Designing an antibody against Baekduia soli DsbA, one replacement at a time

The target is DsbA, the disulfide bond formation protein of the bacterium Baekduia soli, possibly only one domain of it. Proteins of the DsbA family introduce disulfide bonds into other proteins. The binder is an antibody Fv, made of a heavy chain (HC) and a light chain (LC). All structures and outcomes here come from computation by a structure prediction model; no assay measured any of them.

Target: MCTGYGPRTPVDEPRTLTSAPLPGLRDDDHVRGTGELVVMYGDFSCPRCAVVALELAHGGDRVAFRHFALKARHPRAVALARAAEAAALQDAFWAFHDALFSDQGHIDDPHLWQRCATLGLDVARFDADRRSDAVARRVARDLQEGMRAGVTATPALLRPR

Starting binder: VH: EVQLEESGGGLVTPGGSLRLSCAASGYIFGFFDMSWVRQTPEKRLEWVAFINPDGKETSYPDTVKGRFTISRDDAKNTLYLQMSSLQSEDTAMYYCTRDGRYTGGYWGRGTTLTVSS VL: QAVVTQESALTTSPGETVTLTCRSSTGAITTSNYANWVQEKPDHLFTGLIGATSNRAAGVPVRFSGSLIGGKAALTITGAQTEDEAIYFCALRTYSYAVFGGGTKLTVL

A model of the two together, with the target as the first chain:
Amino acid sequence: MCTGYGPRTPVDEPRTLTSAPLPGLRDDDHVRGTGELVVMYGDFSCPRCAVVALELAHGGDRVAFRHFALKARHPRAVALARAAEAAALQDAFWAFHDALFSDQGHIDDPHLWQRCATLGLDVARFDADRRSDAVARRVARDLQEGMRAGVTATPALLRPR
Amino acid sequence: EVQLEESGGGLVTPGGSLRLSCAASGYIFGFFDMSWVRQTPEKRLEWVAFINPDGKETSYPDTVKGRFTISRDDAKNTLYLQMSSLQSEDTAMYYCTRDGRYTGGYWGRGTTLTVSS
Amino acid sequence: QAVVTQESALTTSPGETVTLTCRSSTGAITTSNYANWVQEKPDHLFTGLIGATSNRAAGVPVRFSGSLIGGKAALTITGAQTEDEAIYFCALRTYSYAVFGGGTKLTVL
Repeated sequence: MCTGYGPRTPVDEPRTLTSAPLPGLRDDDHVRGTGELVVMYGDFSCPRCAVVALELAHGGDRVAFRHFALKARHPRAVALARAAEAAALQDAFWAFHDALFSDQGHIDDPHLWQRCATLGLDVARFDADRRSDAVARRVARDLQEGMRAGVTATPALLRPR
Repeated sequence: EVQLEESGGGLVTPGGSLRLSCAASGYIFGFFDMSWVRQTPEKRLEWVAFINPDGKETSYPDTVKGRFTISRDDAKNTLYLQMSSLQSEDTAMYYCTRDGRYTGGYWGRGTTLTVSS
Repeated sequence: QAVVTQESALTTSPGETVTLTCRSSTGAITTSNYANWVQEKPDHLFTGLIGATSNRAAGVPVRFSGSLIGGKAALTITGAQTEDEAIYFCALRTYSYAVFGGGTKLTVL
């Protein structure tokens, strides 16, 4: 069950919901790849996000990932988003992003710590950072900006012109 | 715990070729960006090559573009720099790095290239 | 391409606070430049200290901090120690490349 609020879109298609100008890249966006920019709003506990994220990883697009983590819909959504941001502070955002989406059945804290250790990250630093105000503000900001951009469910793909 | 060990440096005449290697351990090599950075005899640092985890995205500064090729072999946890058409200006200590904007990188101890006639 | 400029040398004493700076020829340094600080110690030992302007790498002592001051990137060592004697390089980053400054030789006497 990987949904936000609002009517469901057609099966297996990401939502494109806004008539407002699409948001451009922000200085602190997590970006990889080359080609045309696509901005993905996603939730690491959402099964459809995993499918879309893996398709984008193998495509030719330049991808920016932003959090759309609603705790009321997915109990671990905020914790996973904060975990990914803590990994980002050790240059491991995309590695952690891909690890989470490749195995959504193991999202509890012991498995998050194990992923950090496997990636060669400092686990104590990761644990402190995911509880930090800066990480919390980043995750909350992405959610709020996504809602303003018309995102109501994940995954959402926005393609600036 | 991240460890990077460069090898393959040496003395080459101008116009020659050489391949540098970097053995990586202490992390999952295939998940991370890697770069080569060199330090000239004047102690200037210059980035010379970048490769992403799947090896499909590479980039180079104009000073080496077309002459240097970065590659990786994830099965061997090894990063490579193939250098050709070497010039005296390429004389430097070459460092393998696990790249990234958030940490200043993890650096090896370097291997020396000398280009001299 | 940007030219990144640092002080060539600075001297401090144990226990003192010292600030090294990094300036770009193309204008004020902002968080979008992701300023990095790297330490070089004898026998070619390079250690990443700071990335993304102010993010201290794991294992780096808390006396090292990064910031933006007056359009420059800054590395501050609060309570310098004799082992902090080193060359410090600033780098401005995008995803795939770095432009390094000339390095600042810090002497701790």

Numbering runs sequentially along each chain as shown, so it does not follow a standard antibody scheme.

The target's site combines helices and loops. The helical parts include A57 to G59, A88 to A95, T118, L119 and R125. The loops include the stretch from D27 to T34, which begins with three acidic residues, and also D91, which lies beside the helical residues L89 and Q90. The site therefore offers small greasy patches, negative charge and exposed backbone. In the starting model, HC CDR1 lay against A92, A95, T118 and L119, HC CDR3 ran along A88 to D91, and the light chain reached D27, L89, D122 and R125.

Each trial below changed the reference, meaning the best design so far. A replacement was carried forward only if the modelled result improved.

Trial 1. The replacement was N55I in LC CDR2. The modelled interaction became far weaker, and the reference stayed as it was. In the reference, the N55 side chain hydrogen-bonded to the target's L89 backbone and to R125, and also lay against L89. With I55 the model settled on no reliable placement, so no new contacts can be read. A likely reason is that isoleucine, being purely hydrocarbon, cannot form either hydrogen bond.

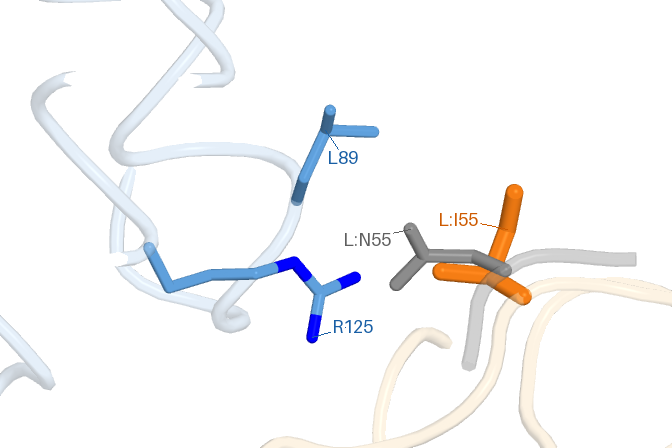
Close-up of LC N55I near target residues L89 and R125, with the old side chain in gray, the new one in orange and the target's residues in blue. Each close-up shows one of several predicted models, with close polar atoms joined by dashes; the text counts only contacts that most of the models share.

Trial 2. Next came N55V at the same LC position. It too was predicted to be severely damaging, and N55 was kept. The contacts at stake were again the hydrogen bonds to R125 and the L89 backbone, and again the model gave no dependable pose. Valine is smaller than isoleucine but equally nonpolar, so the loss of hydrogen bonding probably matters here more than the exact size of the side chain.

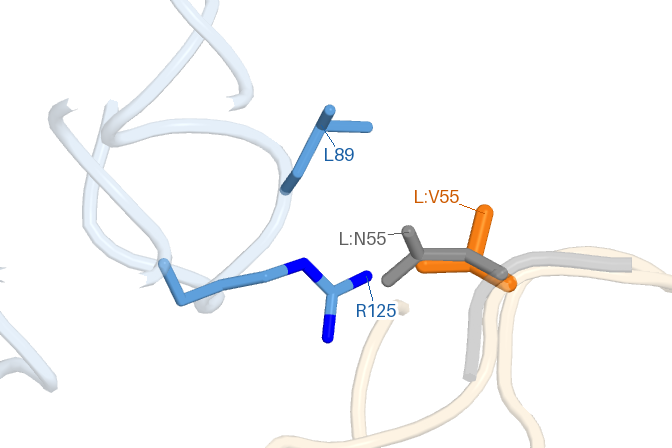
Close-up of LC N55V near target residues L89 and R125.

Trial 3. Two heavy-chain replacements were made together, F32Q in CDR1 and G100Y in CDR3. The modelled interface deteriorated drastically, and neither was kept. F32 had rested on the target's A92, A95 and L119, while G100 only grazed D91. No trustworthy pose emerged for the pair. Swapping an aromatic ring for a polar amide would be expected to suit this greasy patch poorly, but the bulky tyrosine at 100 could equally be to blame, and this trial cannot separate them.

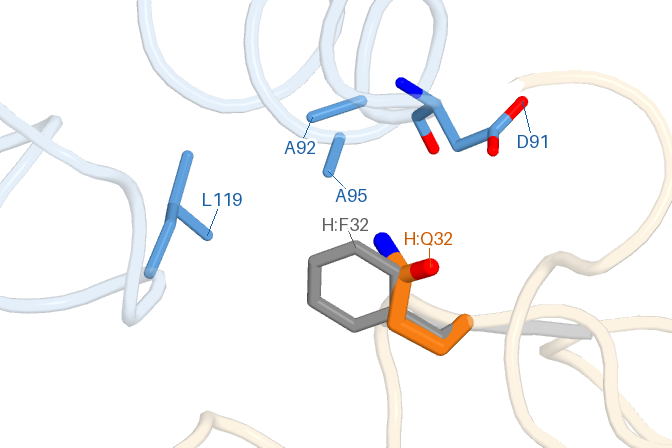
Close-up of HC F32Q, with the variant laid onto the earlier design's pose, near target residues D91, A92, A95 and L119.

Trial 4. The replacement was Y34F in LC CDR1. The modelled interaction got stronger, and F34 joined the reference. Y34 had touched D27 and hydrogen-bonded to its backbone through the side chain. F34 gave up that bond but lay against both D27 and D28. Elsewhere, HC I28 gained contact with L119, and LC S32 gained a hydrogen bond to D27. Perhaps these additions outweighed the lost bond, though the contacts alone do not prove it.

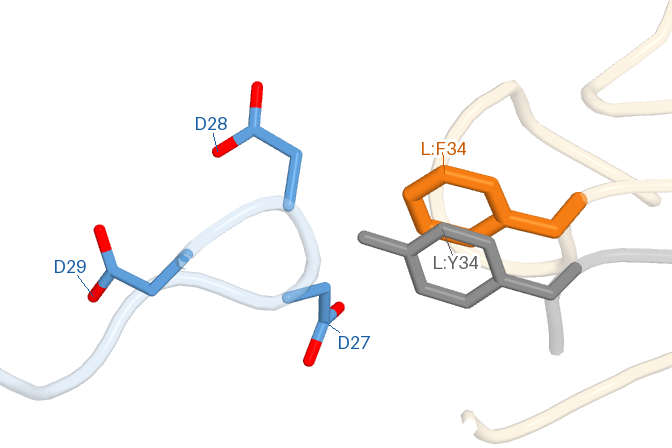
Close-up of LC Y34F near target residues D27, D28 and D29.

Trial 5. G100T changed HC CDR3 on its own. It was predicted to be highly damaging, so G100 remained. The glycine had only the slightest contact with the target's D91, yet with T100 the model found no convincing pose. Glycine has no side chain, and the likeliest explanation is that this spot has little room for one. That would also fit the failure of the pair containing G100Y, without showing that G100Y caused it.

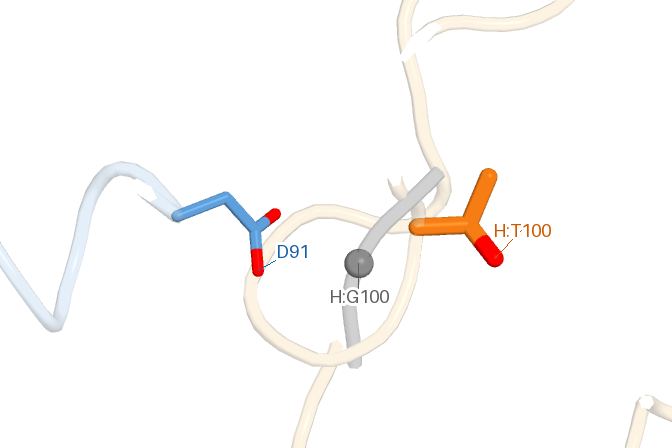
Close-up of HC G100T near target residue D91.

Trial 6. This trial paired F31Y in HC CDR1 with F34Y in LC CDR1, the second restoring the original tyrosine. The pair was predicted to be tolerated, with no clear change, and the reference was left alone. Y31 kept the contacts of F31 with A95 and L119. Y34 regained side-chain hydrogen bonds, to the backbone of D27 and D28, but no longer lay against D28. Since restoring Y34 might have been expected to cost something, F31Y may have compensated; the pair cannot settle this.

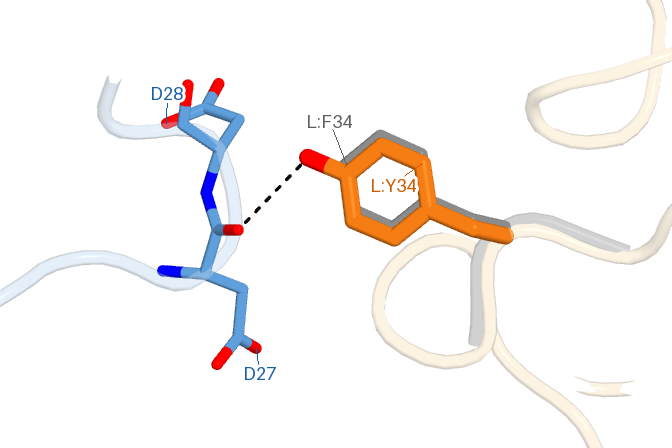
Close-up of LC F34Y near target residues D27 and D28.

Trial 7. Y102R and T103Q were introduced together in HC CDR3. The modelled interface became far worse, and both were dropped. Y102 had lain against A88 and L89, and T103 had contacted Q90 and D91, with hydrogen bonds to D91 from both its backbone and its side chain. In the new model the binder sat differently: R102 formed a salt bridge with D91, while Q103 made no lasting contact. One favorable charge pairing evidently did not make up for the rest, but which replacement did the harm was unclear.

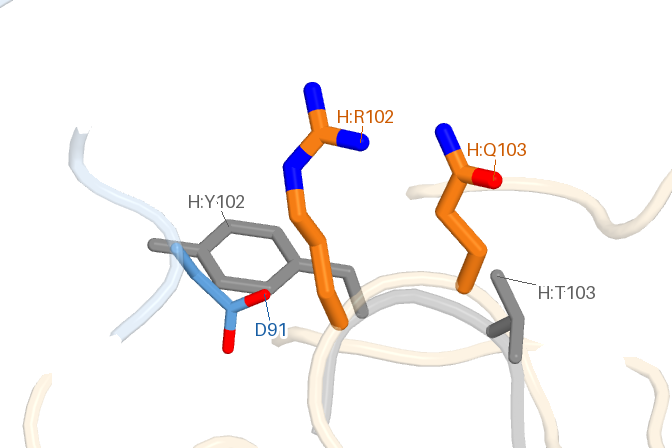
Close-up of HC Y102R and T103Q, with the old binder laid onto the new pose, near target residue D91.

Trial 8. Y27N in HC CDR1 was combined with Y102K in HC CDR3. The modelled interaction weakened severely, and the reference did not change. Y27 had made only marginal contact with L119, whereas Y102 had contacted A88 and L89 and held D91 through a backbone hydrogen bond. The variant had no pose worth reading. Both replacements removed an aromatic ring, which may have hurt, but the damage cannot be assigned to either one.

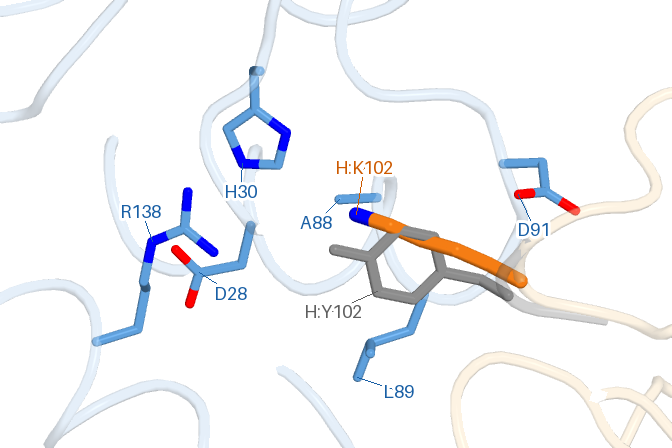
Close-up of HC Y102K, with the variant laid onto the earlier design's pose, near target residues D28, H30, A88, L89, D91 and R138.

Trial 9. Two arginines were brought in together, K56R in HC CDR2 and Y95R in LC CDR3. The modelled interface improved, and both were carried forward. K56 had made no steady contact, while R56 hydrogen-bonded through its side chain to the backbone of H58 and G59. Y95 had brushed G33 and R62; R95 instead hydrogen-bonded to the V31 backbone and lay against R32. Arginine's long, polar side chain plausibly suits exposed backbone, but the share owed to each replacement is unknown.

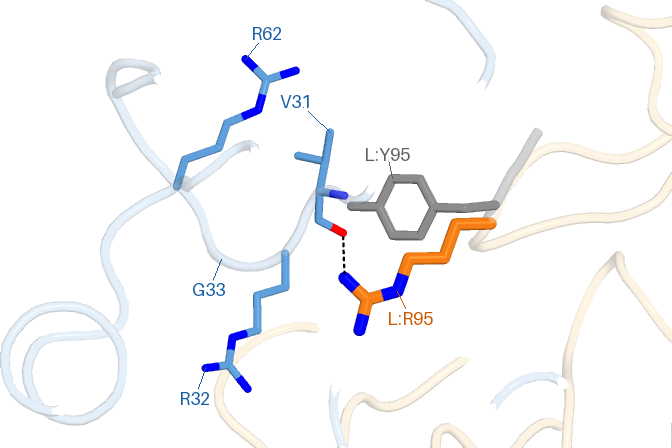
Close-up of LC Y95R near target residues V31, R32, G33 and R62.

Trial 10. N55V in LC CDR2 was tried again, now on the updated reference. The modelled interaction grew weaker, though less drastically than before, and N55 stayed. This time the pose could be read: V55 still lay against L89 but had lost the hydrogen bonds to R125 and to the L89 backbone. This supports the earlier inference that the polar group of asparagine, more than its bulk, is what counts here.

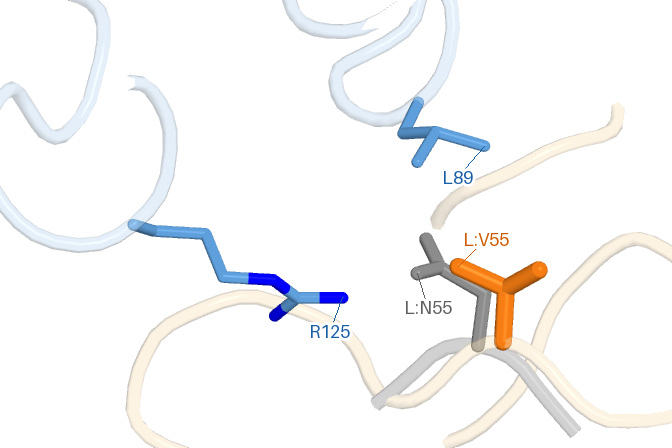
Close-up of LC N55V on the updated reference, near target residues L89 and R125.

Trial 11. Y27D in HC CDR1 was joined with E57D in HC CDR2. Together they were predicted to be damaging, and neither was adopted. The slight contact of Y27 with L119 disappeared with D27, while D57 kept the contact of E57 with T34. A new negative charge near an acidic target site could be unwelcome at 27, but the contacts are too slight to establish the cause.

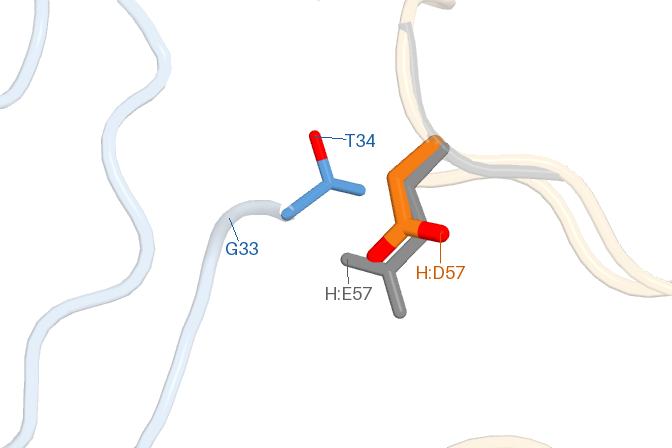
Close-up of HC E57D near target residues G33 and T34.

Trial 12. Y102R was tested alone in HC CDR3. It was predicted to be tolerated, leaving the modelled interaction about level, so Y102 stayed in the reference. R102 lost the contacts with A88 and L89 but preserved the backbone hydrogen bond to D91, which may be why little changed. Set beside the earlier pair, this casts suspicion on T103Q, or on the combination, although the reference had changed in between.

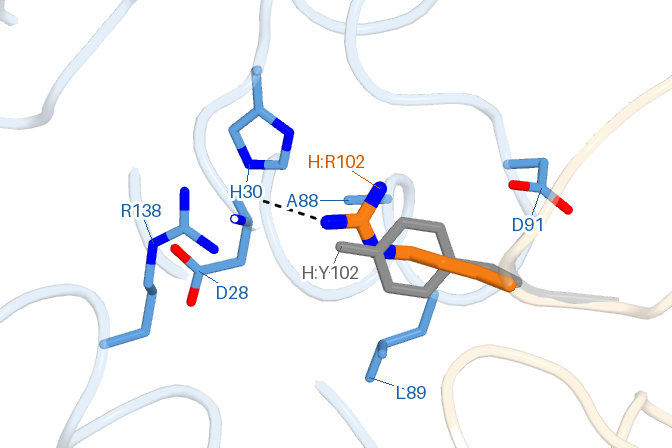
Close-up of HC Y102R near target residues D28, H30, A88, L89, D91 and R138.

Trial 13. R56H altered HC CDR2. The modelled interface deteriorated, and R56 was retained. The arginine's side-chain hydrogen bonds to the backbone of H58 and G59 vanished, and H56 made no steady contact of its own. Y102 gained contact with D91, which did not offset the loss. Histidine is shorter than arginine, so it probably could not reach the same backbone.

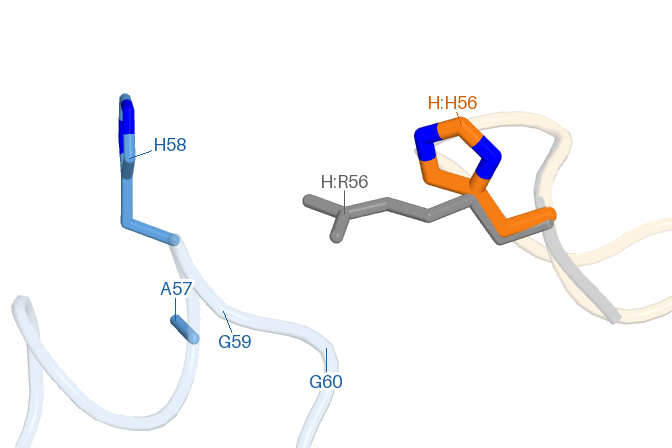
Close-up of HC R56H near target residues A57, H58, G59 and G60.

Trial 14. I28A trimmed a side chain in HC CDR1. The modelled interaction got stronger, and A28 entered the reference. I28 had lain against T118 and L119; A28 kept only L119 but added a backbone-to-backbone hydrogen bond with it. HC R98 also gained a side-chain hydrogen bond to the Q90 backbone. Against this, HC R101 and LC S32 lost hydrogen bonds at D27, and LC R95 lost its bond to V31. The smaller side chain may have let the backbones come closer, but the mixed contacts do not fully explain the gain.

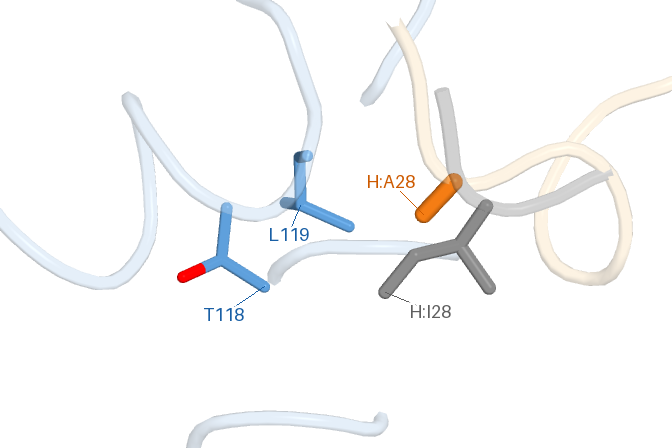
Close-up of HC I28A near target residues T118 and L119.

The best design was therefore the one reached with I28A. It carried LC Y34F, HC K56R, LC Y95R and HC I28A, and was predicted to be far better than the start, with a confidently modelled interface.

Final binder: VH: EVQLEESGGGLVTPGGSLRLSCAASGYAFGFFDMSWVRQTPEKRLEWVAFINPDGRETSYPDTVKGRFTISRDDAKNTLYLQMSSLQSEDTAMYYCTRDGRYTGGYWGRGTTLTVSS VL: QAVVTQESALTTSPGETVTLTCRSSTGAITTSNFANWVQEKPDHLFTGLIGATSNRAAGVPVRFSGSLIGGKAALTITGAQTEDEAIYFCALRTRSYAVFGGGTKLTVL

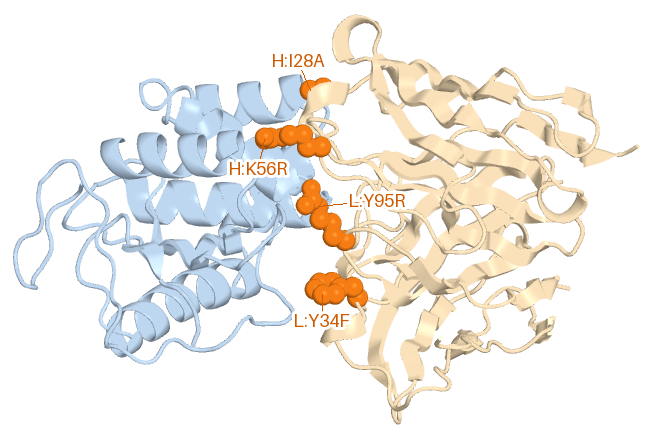
The whole final complex, with the target in pale blue, the binder in pale orange and the side chains that differ from the start as orange spheres.

What did the predictions favor against this target? The clearest demand was at LC 55, where asparagine served R125 and the L89 backbone; the nonpolar isoleucine and valine lost out every time. HC 100 favored glycine: threonine alone was damaging, and tyrosine failed in a pair. HC 56 favored arginine over histidine, while its advantage over lysine was seen only alongside LC Y95R. HC 28 favored small alanine over isoleucine beside L119.

Other lessons were softer. LC 34 favored an aromatic residue near D27 and D28, with phenylalanine ahead of tyrosine when tested alone. HC F31 and F32 supplied aromatic contact with the greasy patch around A95 and L119; tyrosine at 31 was tolerated in a pair, and glutamine at 32 failed in one. HC 102 accepted arginine alone, so its backbone bond to D91 may matter more than its ring, while lysine there was tested only beside Y27N. T103, with its bonds to D91, is best kept, though T103Q was never tested alone. The main things to avoid were greasy side chains at LC 55, any side chain at HC 100, and the loss of arginine at HC 56.